The site on the UPF0225 protein BegalDRAFT_1603 from Beggiatoa posed a problem of mixed chemistry. Aromatic and aliphatic side chains lay among charged groups and polar loops, so a binder had to cover nonpolar surface while compensating any polar group it took out of water.

Target sequence: MPKKPLINPCPCGSERPLQQCCLLYMQGEVFPPTAEALMRSRYTAYVLGNTDYLRATWHPETCPTTLNLTEAHRWTRLQIVKTQAGSATETQGVVHFKAYYKLPTGRGGRLEEISHFVRIGQQWFYVDGQLCE

Starting nanobody (VHH): QVKLQESGGGLVQPGESLTLSCAVSVRLSLFVDLGWYRQAPGKQREMVASINSDGKTDYLDSVKGRFTVSRDNTKNTVKLQMNSLKPEDTAIYYCNAIAIKNFEEHSYWGQGTQVTVSS

Predicted starting complex, target first:
């Protein structure tokens, strides 16, 4: 079926409005229930430049002093390739994703990573990740 | 982990040539940009030459026509051919690589190699 445009669609690719998706997590209305939900919300935070949310959801032992957001890259799509654990009842999760971007020149590119998450209490945190190829 | 190791620096006379080499511990395709910077005593670090993933190069104006940057994806090396060296080229030369990881720009640097052109 042809897709109709959403008003303010969530960048994470859920096909829901931002206000009914990742914005709820970034505003603190609810915690992401899974590692995947956290991954999607952190992707959206990178798209929107929400560094406070990125730091708040970063494991304290791995959170960098300075965030170096890419200013030239326009992130265009997130694809969750695979998850390993990370359910609402688990405390460890792994998310394999691809994120696509365009440069100002119009040339496209892809970031592919395997990211690791832990849940402490009711809140998931990003720990670290590694590049794939 | 990403490691960059420069080699090929040394002491030369004006007009001579040197080839700097940078061994990279991972595949070069992981980087959006590779290049060389230099820093002379009392000066700020400056870009000398860069080469992107498409092979497009850029150079500091004062080295154009004398310096050539290249990459070898099979050997994971970046090279800087420096011809017609002048005393003002004296500096520590650093290999630099830029990658995108976790949606962030990460810059990687080698330890540097000294190039001295006698006056």

All structures and binding changes were computed by a model, not measured. Numbering runs sequentially along each chain rather than by an antibody scheme, and residues are the binder's unless marked as the target's.

Initially, F103 in CDR3 sat among target M39, Y43, Y46, W75, F97, A99 and L111, while S53 and D54 in CDR2 engaged target R107. Each variant was built on and compared with the reference, meaning the best design up to that point.

## Variant 1: N102→S, F103→L

With N102→S and F103→L in CDR3, the predicted interface was worse than that of the reference. N102 had hydrogen-bonded to target Y46 and E113, and F103 had occupied the aromatic pocket. The variant could not be placed reliably, so contacts could not explain the loss. The starting design remained the reference.

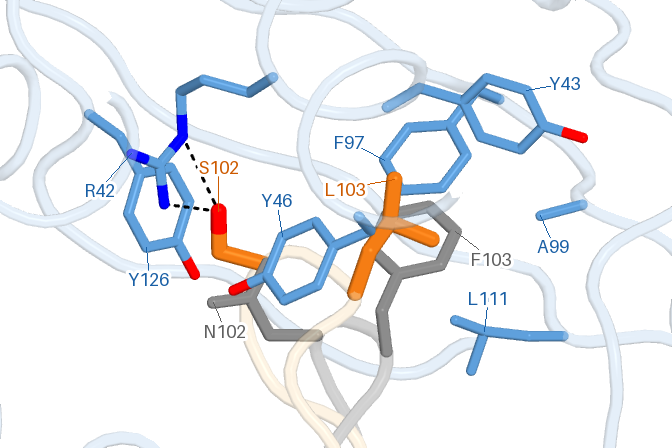
F103→L and N102→S near target Y43, Y46, F97 and Y126, with old side chains gray, new ones orange and target residues blue. Here and below, any dashes link polar atoms that lie close in one sampled model; the text counts only contacts that most of the models share.

## Variant 2: E105→F, H106→Y

The model judged the CDR3 replacements E105→F and H106→Y strongly beneficial. E105 had only grazed target N68 and T70, whereas F105 lay against target E71, R74, W75, Y101 and L103. Neither residue at 106 made a lasting contact, so burial of the ring at 105 was the likelier cause.

The binder also shifted. In CDR1, V32 reached target Y101, and D33 met target L103 and took over the salt bridge to target R107 from D54. This variant became the reference.

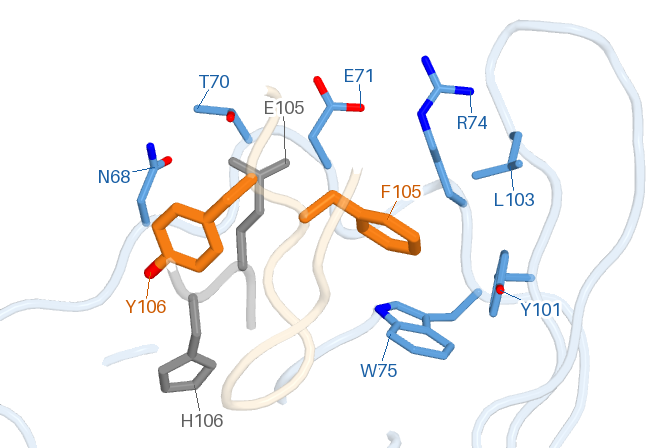
E105→F and H106→Y with target E71, R74, W75, Y101 and L103.

## Variant 3: N102→H, F105→L

Combining N102→H and F105→L in CDR3 gave a predicted loss in affinity. H102 preserved the contacts with target Y46 and W58, but L105 met only target H73, leaving the patch that phenylalanine had covered. Hydrophobicity alone was apparently insufficient at 105, and neither replacement was kept.

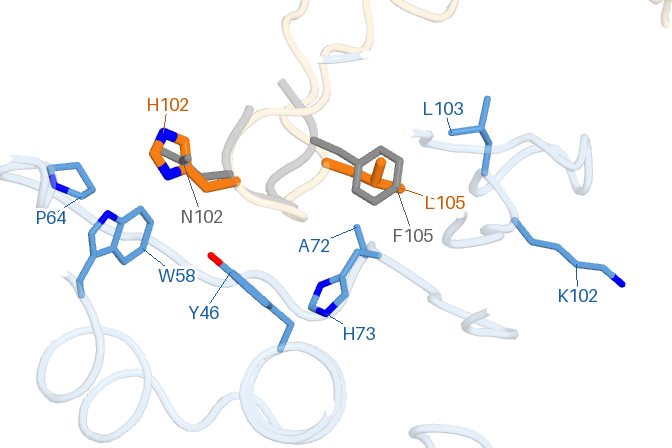
F105→L and N102→H with target Y46, W58, H73 and L103.

## Variant 4: N102→F, F103→Q

Modeling suggested that, upon N102→F and F103→Q, the binder lost affinity. F102 retained the backbone hydrogen bond to target Y46 and added target P64. Q103 hydrogen-bonded to target E113 but gave up target Y43, W75, F97, A99 and L111. The polar bond probably could not repay the lost nonpolar packing, and the reference stood.

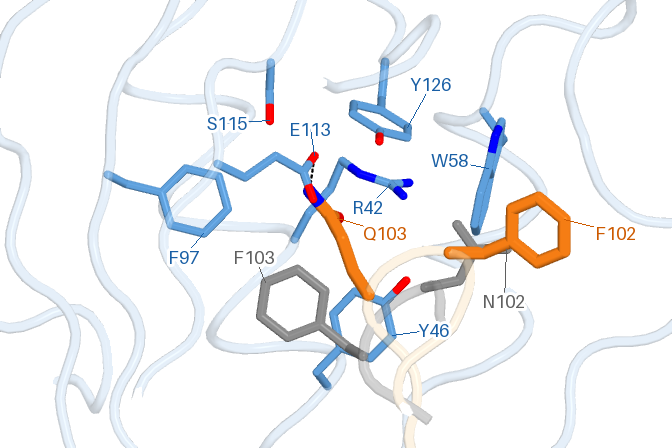
F103→Q and N102→F with target Y46, W58, F97 and E113.

## Variant 5: S50→E, F105→T

The modeled interface for S50→E in CDR2 and F105→T in CDR3 was far worse than the reference's. S50 had hydrogen-bonded to target R107, and no dependable binding mode emerged to show what glutamate did there. Threonine was plausibly too small to replace the ring at 105, but the effects could not be separated. Both were dropped.

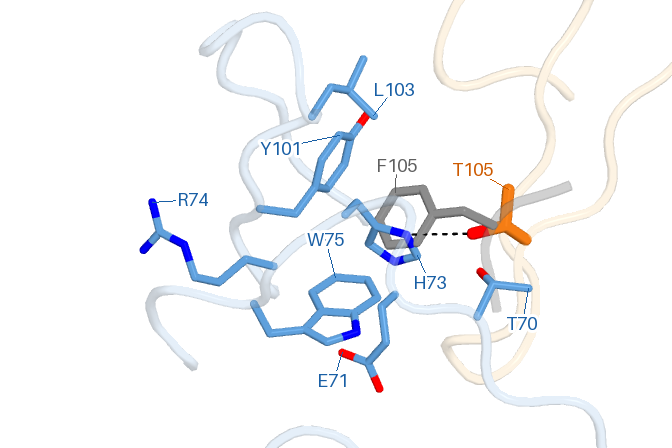
F105→T with target E71, R74, W75 and Y101.

## Variant 6: N52→G, E104→Q

For N52→G in CDR2 and E104→Q in CDR3, the computed verdict was beneficial. Position 52 only brushed target R107, before and after. E104 had rested against target N68 and L69, while Q104 contacted target L67 and N68 and hydrogen-bonded to the latter's backbone. An amide can donate a hydrogen bond where a carboxylate cannot, which may have suited this loop. Elsewhere, I98 gained target P104 and F105 lost target L103. Both replacements entered the reference.

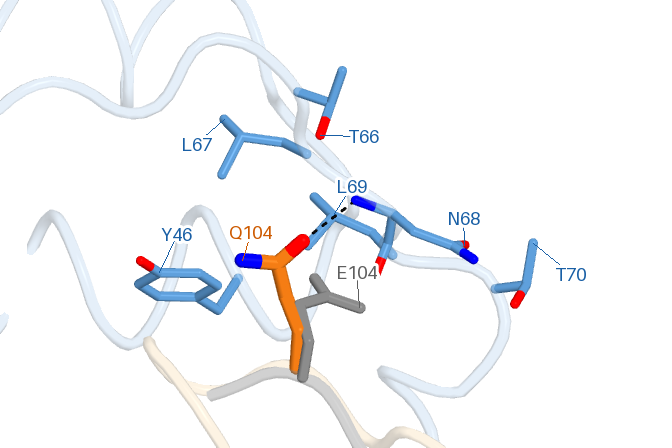
E104→Q with target Y46, L67, N68 and L69.

## Variant 7: V32→F, I100→W, N102→Y

V32→F in CDR1, with I100→W and N102→Y in CDR3, brought a large predicted loss in affinity. V32 and I100 had both touched target Y101, and N102 had adjoined target W58. Enlarging them all may have crowded the interface, although the variant's placement was too uncertain to confirm this. The reference was unchanged.

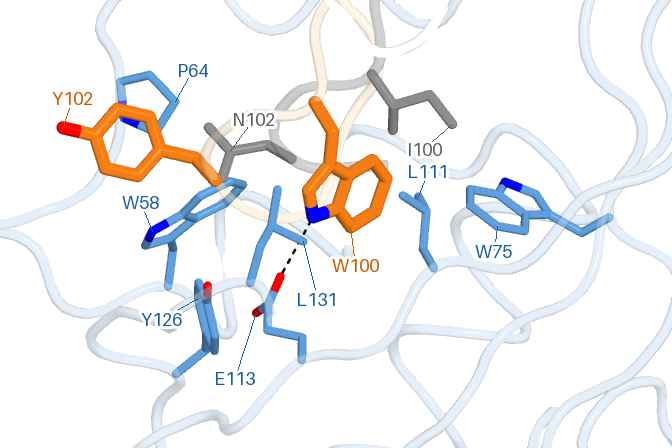
I100→W and N102→Y with target W58, W75, L111 and Y126.

## Variant 8: G52→Q, D58→Q, Q104→L

With G52→Q and D58→Q in CDR2 and Q104→L in CDR3, the binder was predicted to retain its affinity. Q52 formed hydrogen bonds to target R107 and G108, and Q58 to target T105. However, target R107 lost its salt bridges with D33 and D58 and its bond to S50, while L104 exchanged the bond to target N68 for packing against target Y46. Gains and losses seemed to cancel, and nothing was carried forward.

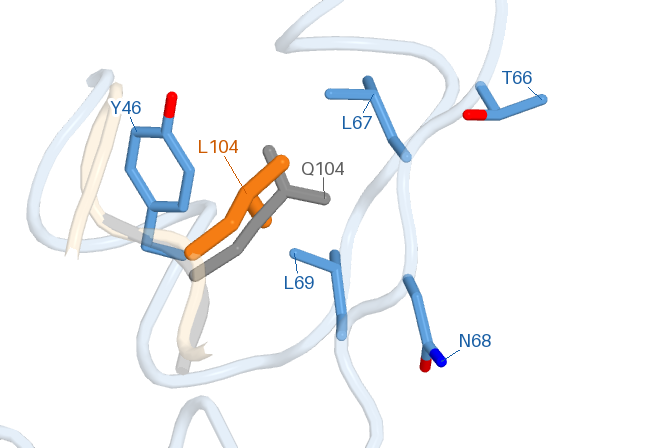
Q104→L with target Y46, L67 and N68.

## Variant 9: D33→N, F103→Y

The interface computed for D33→N in CDR1 and F103→Y in CDR3 was worse than that of the reference. Neutral N33 stayed against target L103 but lost the salt bridge to target R107. Y103 hydrogen-bonded to target E113 and gained target L111, while leaving target Y43 and A99. Either the missing charge or a hydroxyl in the pocket could have been responsible, and neither replacement was adopted.

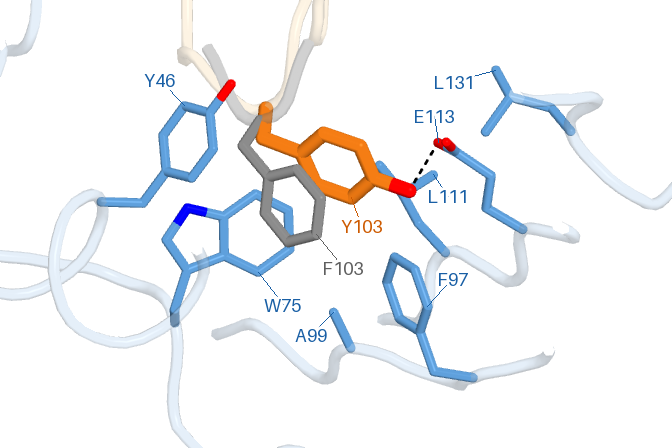
F103→Y with target Y46, W75, F97 and E113.

## Variant 10: F103→Y, F105→V

The model rated F103→Y with F105→V strongly detrimental. These CDR3 phenylalanines had both contacted target W75, and the variant yielded no trustworthy arrangement to inspect. The result fitted the earlier losses when 105 lacked its ring, though tyrosine at 103 may have contributed. The reference stood.

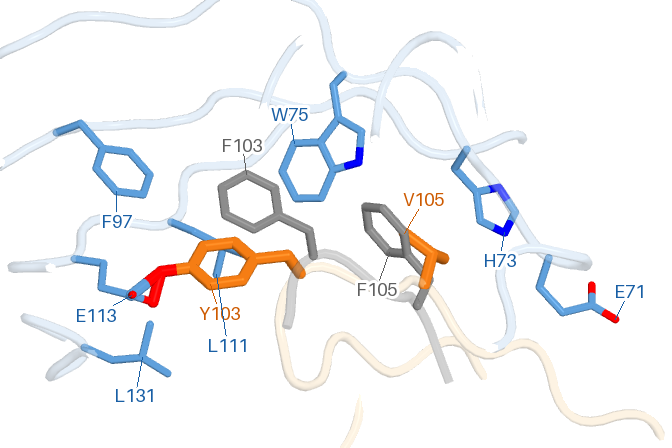
F103→Y and F105→V with target E71, W75, F97 and L111.

## Variant 11: D58→M, I100→V, F103→L

D58→M in CDR2, with I100→V and F103→L in CDR3, produced a predicted gain in affinity. M58 traded a salt bridge to target R107 for packing along target T105, G106 and R107. V100 kept the contacts with target W75, Y101 and L111. The binder's L103 nestled among target Y43, Y46, W75, F97 and L111, preserving the backbone bond to target W75.

New hydrogen bonds also joined D33 to target T105, and N102 to target E113 and Y126. No single replacement could be credited, but the pocket evidently did not require a ring in this setting. This variant became the reference.

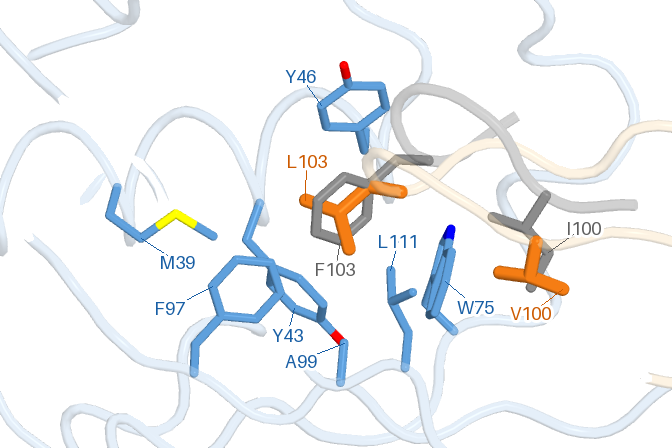
F103→L and I100→V with target Y43, Y46, W75, F97 and L111.

## Variant 12: D33→S, M58→E

Modeling indicated that D33→S in CDR1 and M58→E in CDR2 cost the binder affinity. S33 lost the bonds to target T105 and R107. E58 touched target R107 without forming a salt bridge, and S50 lost its bond to that arginine. An acid at 58 apparently could not make up for the aspartate and methionine, so both were retained.

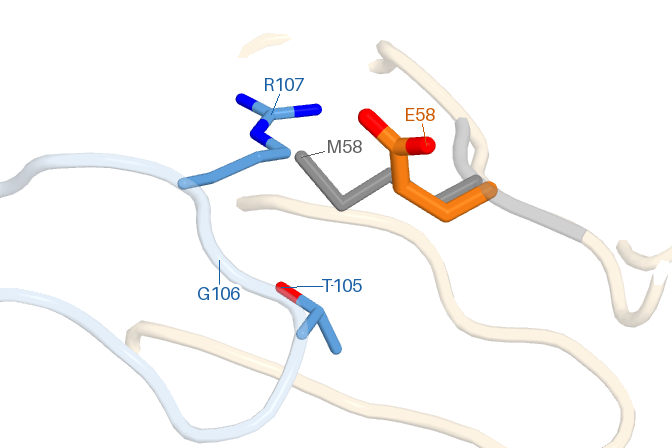
M58→E with target T105, G106 and R107.

## Variant 13: T57→P, N102→S

The predicted interface for T57→P in CDR2 and N102→S in CDR3 was about equal to the reference's. Position 57 remained peripheral, with proline just skimming target R107. S102 lost contact with target W58 and Y126 but kept its backbone bonds to target Y46 and E113, suggesting that the main chain mattered most here. The reference was unchanged.

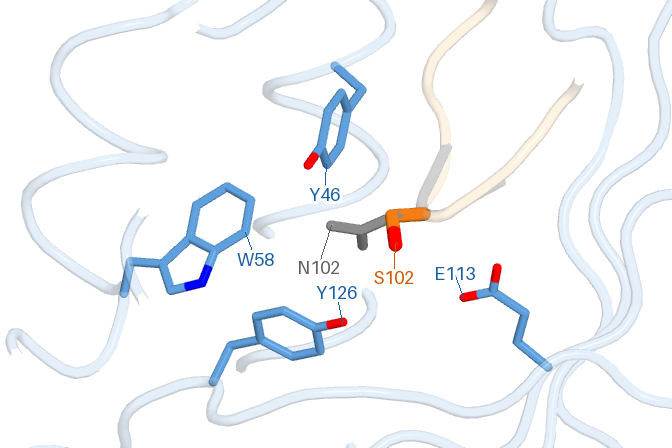
N102→S with target Y46, W58, E113 and Y126.

## Variant 14: D33→V, N102→S

Pairing D33→V in CDR1 with N102→S in CDR3 was essentially inconsequential in the model. S102 behaved as before, while V33 gave up the bonds to target T105 and R107, and M47 gained target T105. The contacts did not clearly explain this tolerance, but the salt bridge at 33 appeared dispensable. Neither replacement was carried forward.

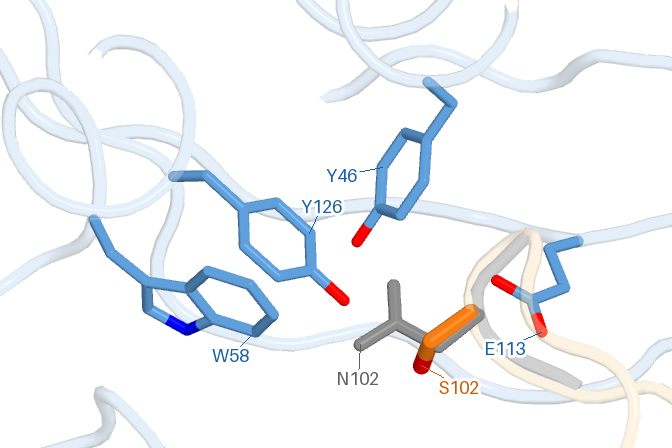
N102→S beside target Y46, W58, E113 and Y126.

## Variant 15: L103→Q, Y106→S

The CDR3 variant L103→Q with Y106→S showed a large computed loss in affinity. Q103 kept the backbone bond to target W75 but lost target Y43 and F97, and neighboring N102 lost its bonds to target E113 and Y126. Since Y106 had hardly reached the target, a polar amide in the nonpolar pocket was the likelier cause, as in variant 4. The reference stood.

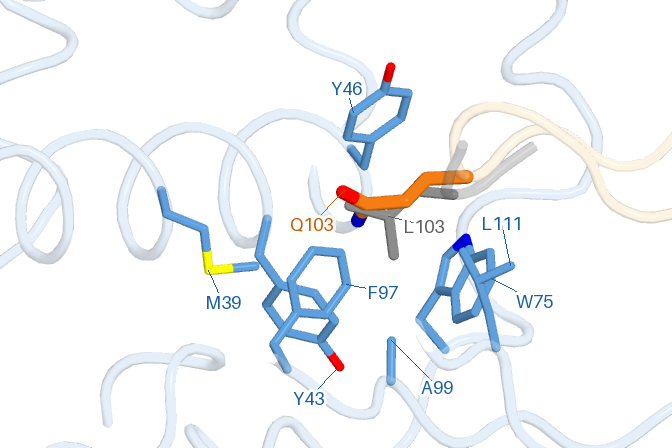
L103→Q with target Y43, Y46, W75, F97 and L111.

## Variant 16: V32→A, F105→Y

Upon V32→A in CDR1 and F105→Y in CDR3, the binder was predicted to lose affinity. A32 made only glancing contact with target Y101. Y105 left target R74, W75 and Y101 for target H73 and P104, and lost a backbone bond to target N68. The hydroxyl may have displaced the ring, though the smaller residue at 32 could also have mattered. Both were dropped.

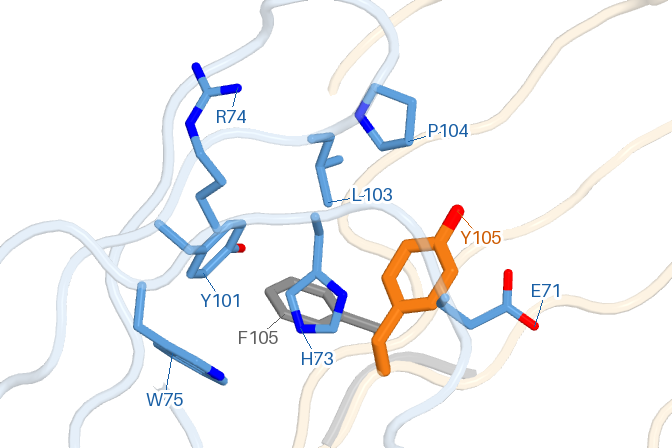
F105→Y with target E71, H73, W75, Y101 and P104.

## The resulting design

Variant 11 was the best overall, with a confidently modeled interface and far better predicted binding than the start. It carried N52→G, D58→M, I100→V, F103→L, E104→Q, E105→F and H106→Y.

Final sequence: QVKLQESGGGLVQPGESLTLSCAVSVRLSLFVDLGWYRQAPGKQREMVASIGSDGKTMYLDSVKGRFTVSRDNTKNTVKLQMNSLKPEDTAIYYCNAIAVKNLQFYSYWGQGTQVTVSS

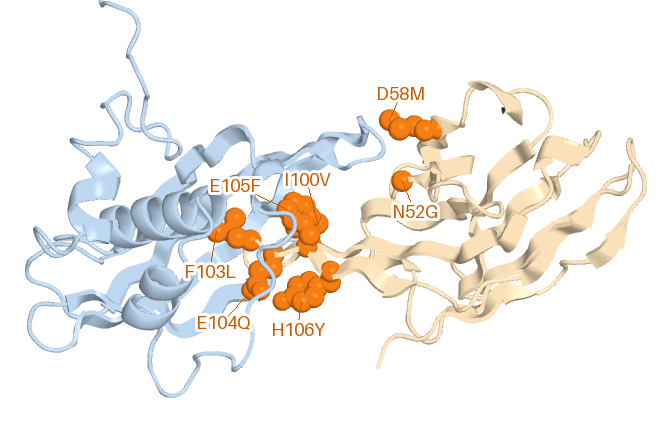
The whole final complex, with the target pale blue, the binder pale orange and side chains that differ from the start as orange spheres.

The predictions favored an interface carried by CDR3 positions 103 and 105. Position 103 called for a nonpolar side chain, leucine or phenylalanine, among target Y43, Y46, W75 and F97. Position 105 did best with phenylalanine against target R74, W75 and Y101. Around them, the model favored modest aliphatic residues at 32 and 100, a backbone at 102 able to bond to target Y46 and E113, and glutamine at 104, where leucine was also tolerated. Target T105 to R107 accepted several arrangements, including D33, S50 and M58 together.

The predictions argued against glutamine or tyrosine at 103, smaller residues or tyrosine at 105, and simultaneous aromatic bulk at 32, 100 and 102. Because every variant combined replacements, these preferences remain inferences about individual positions.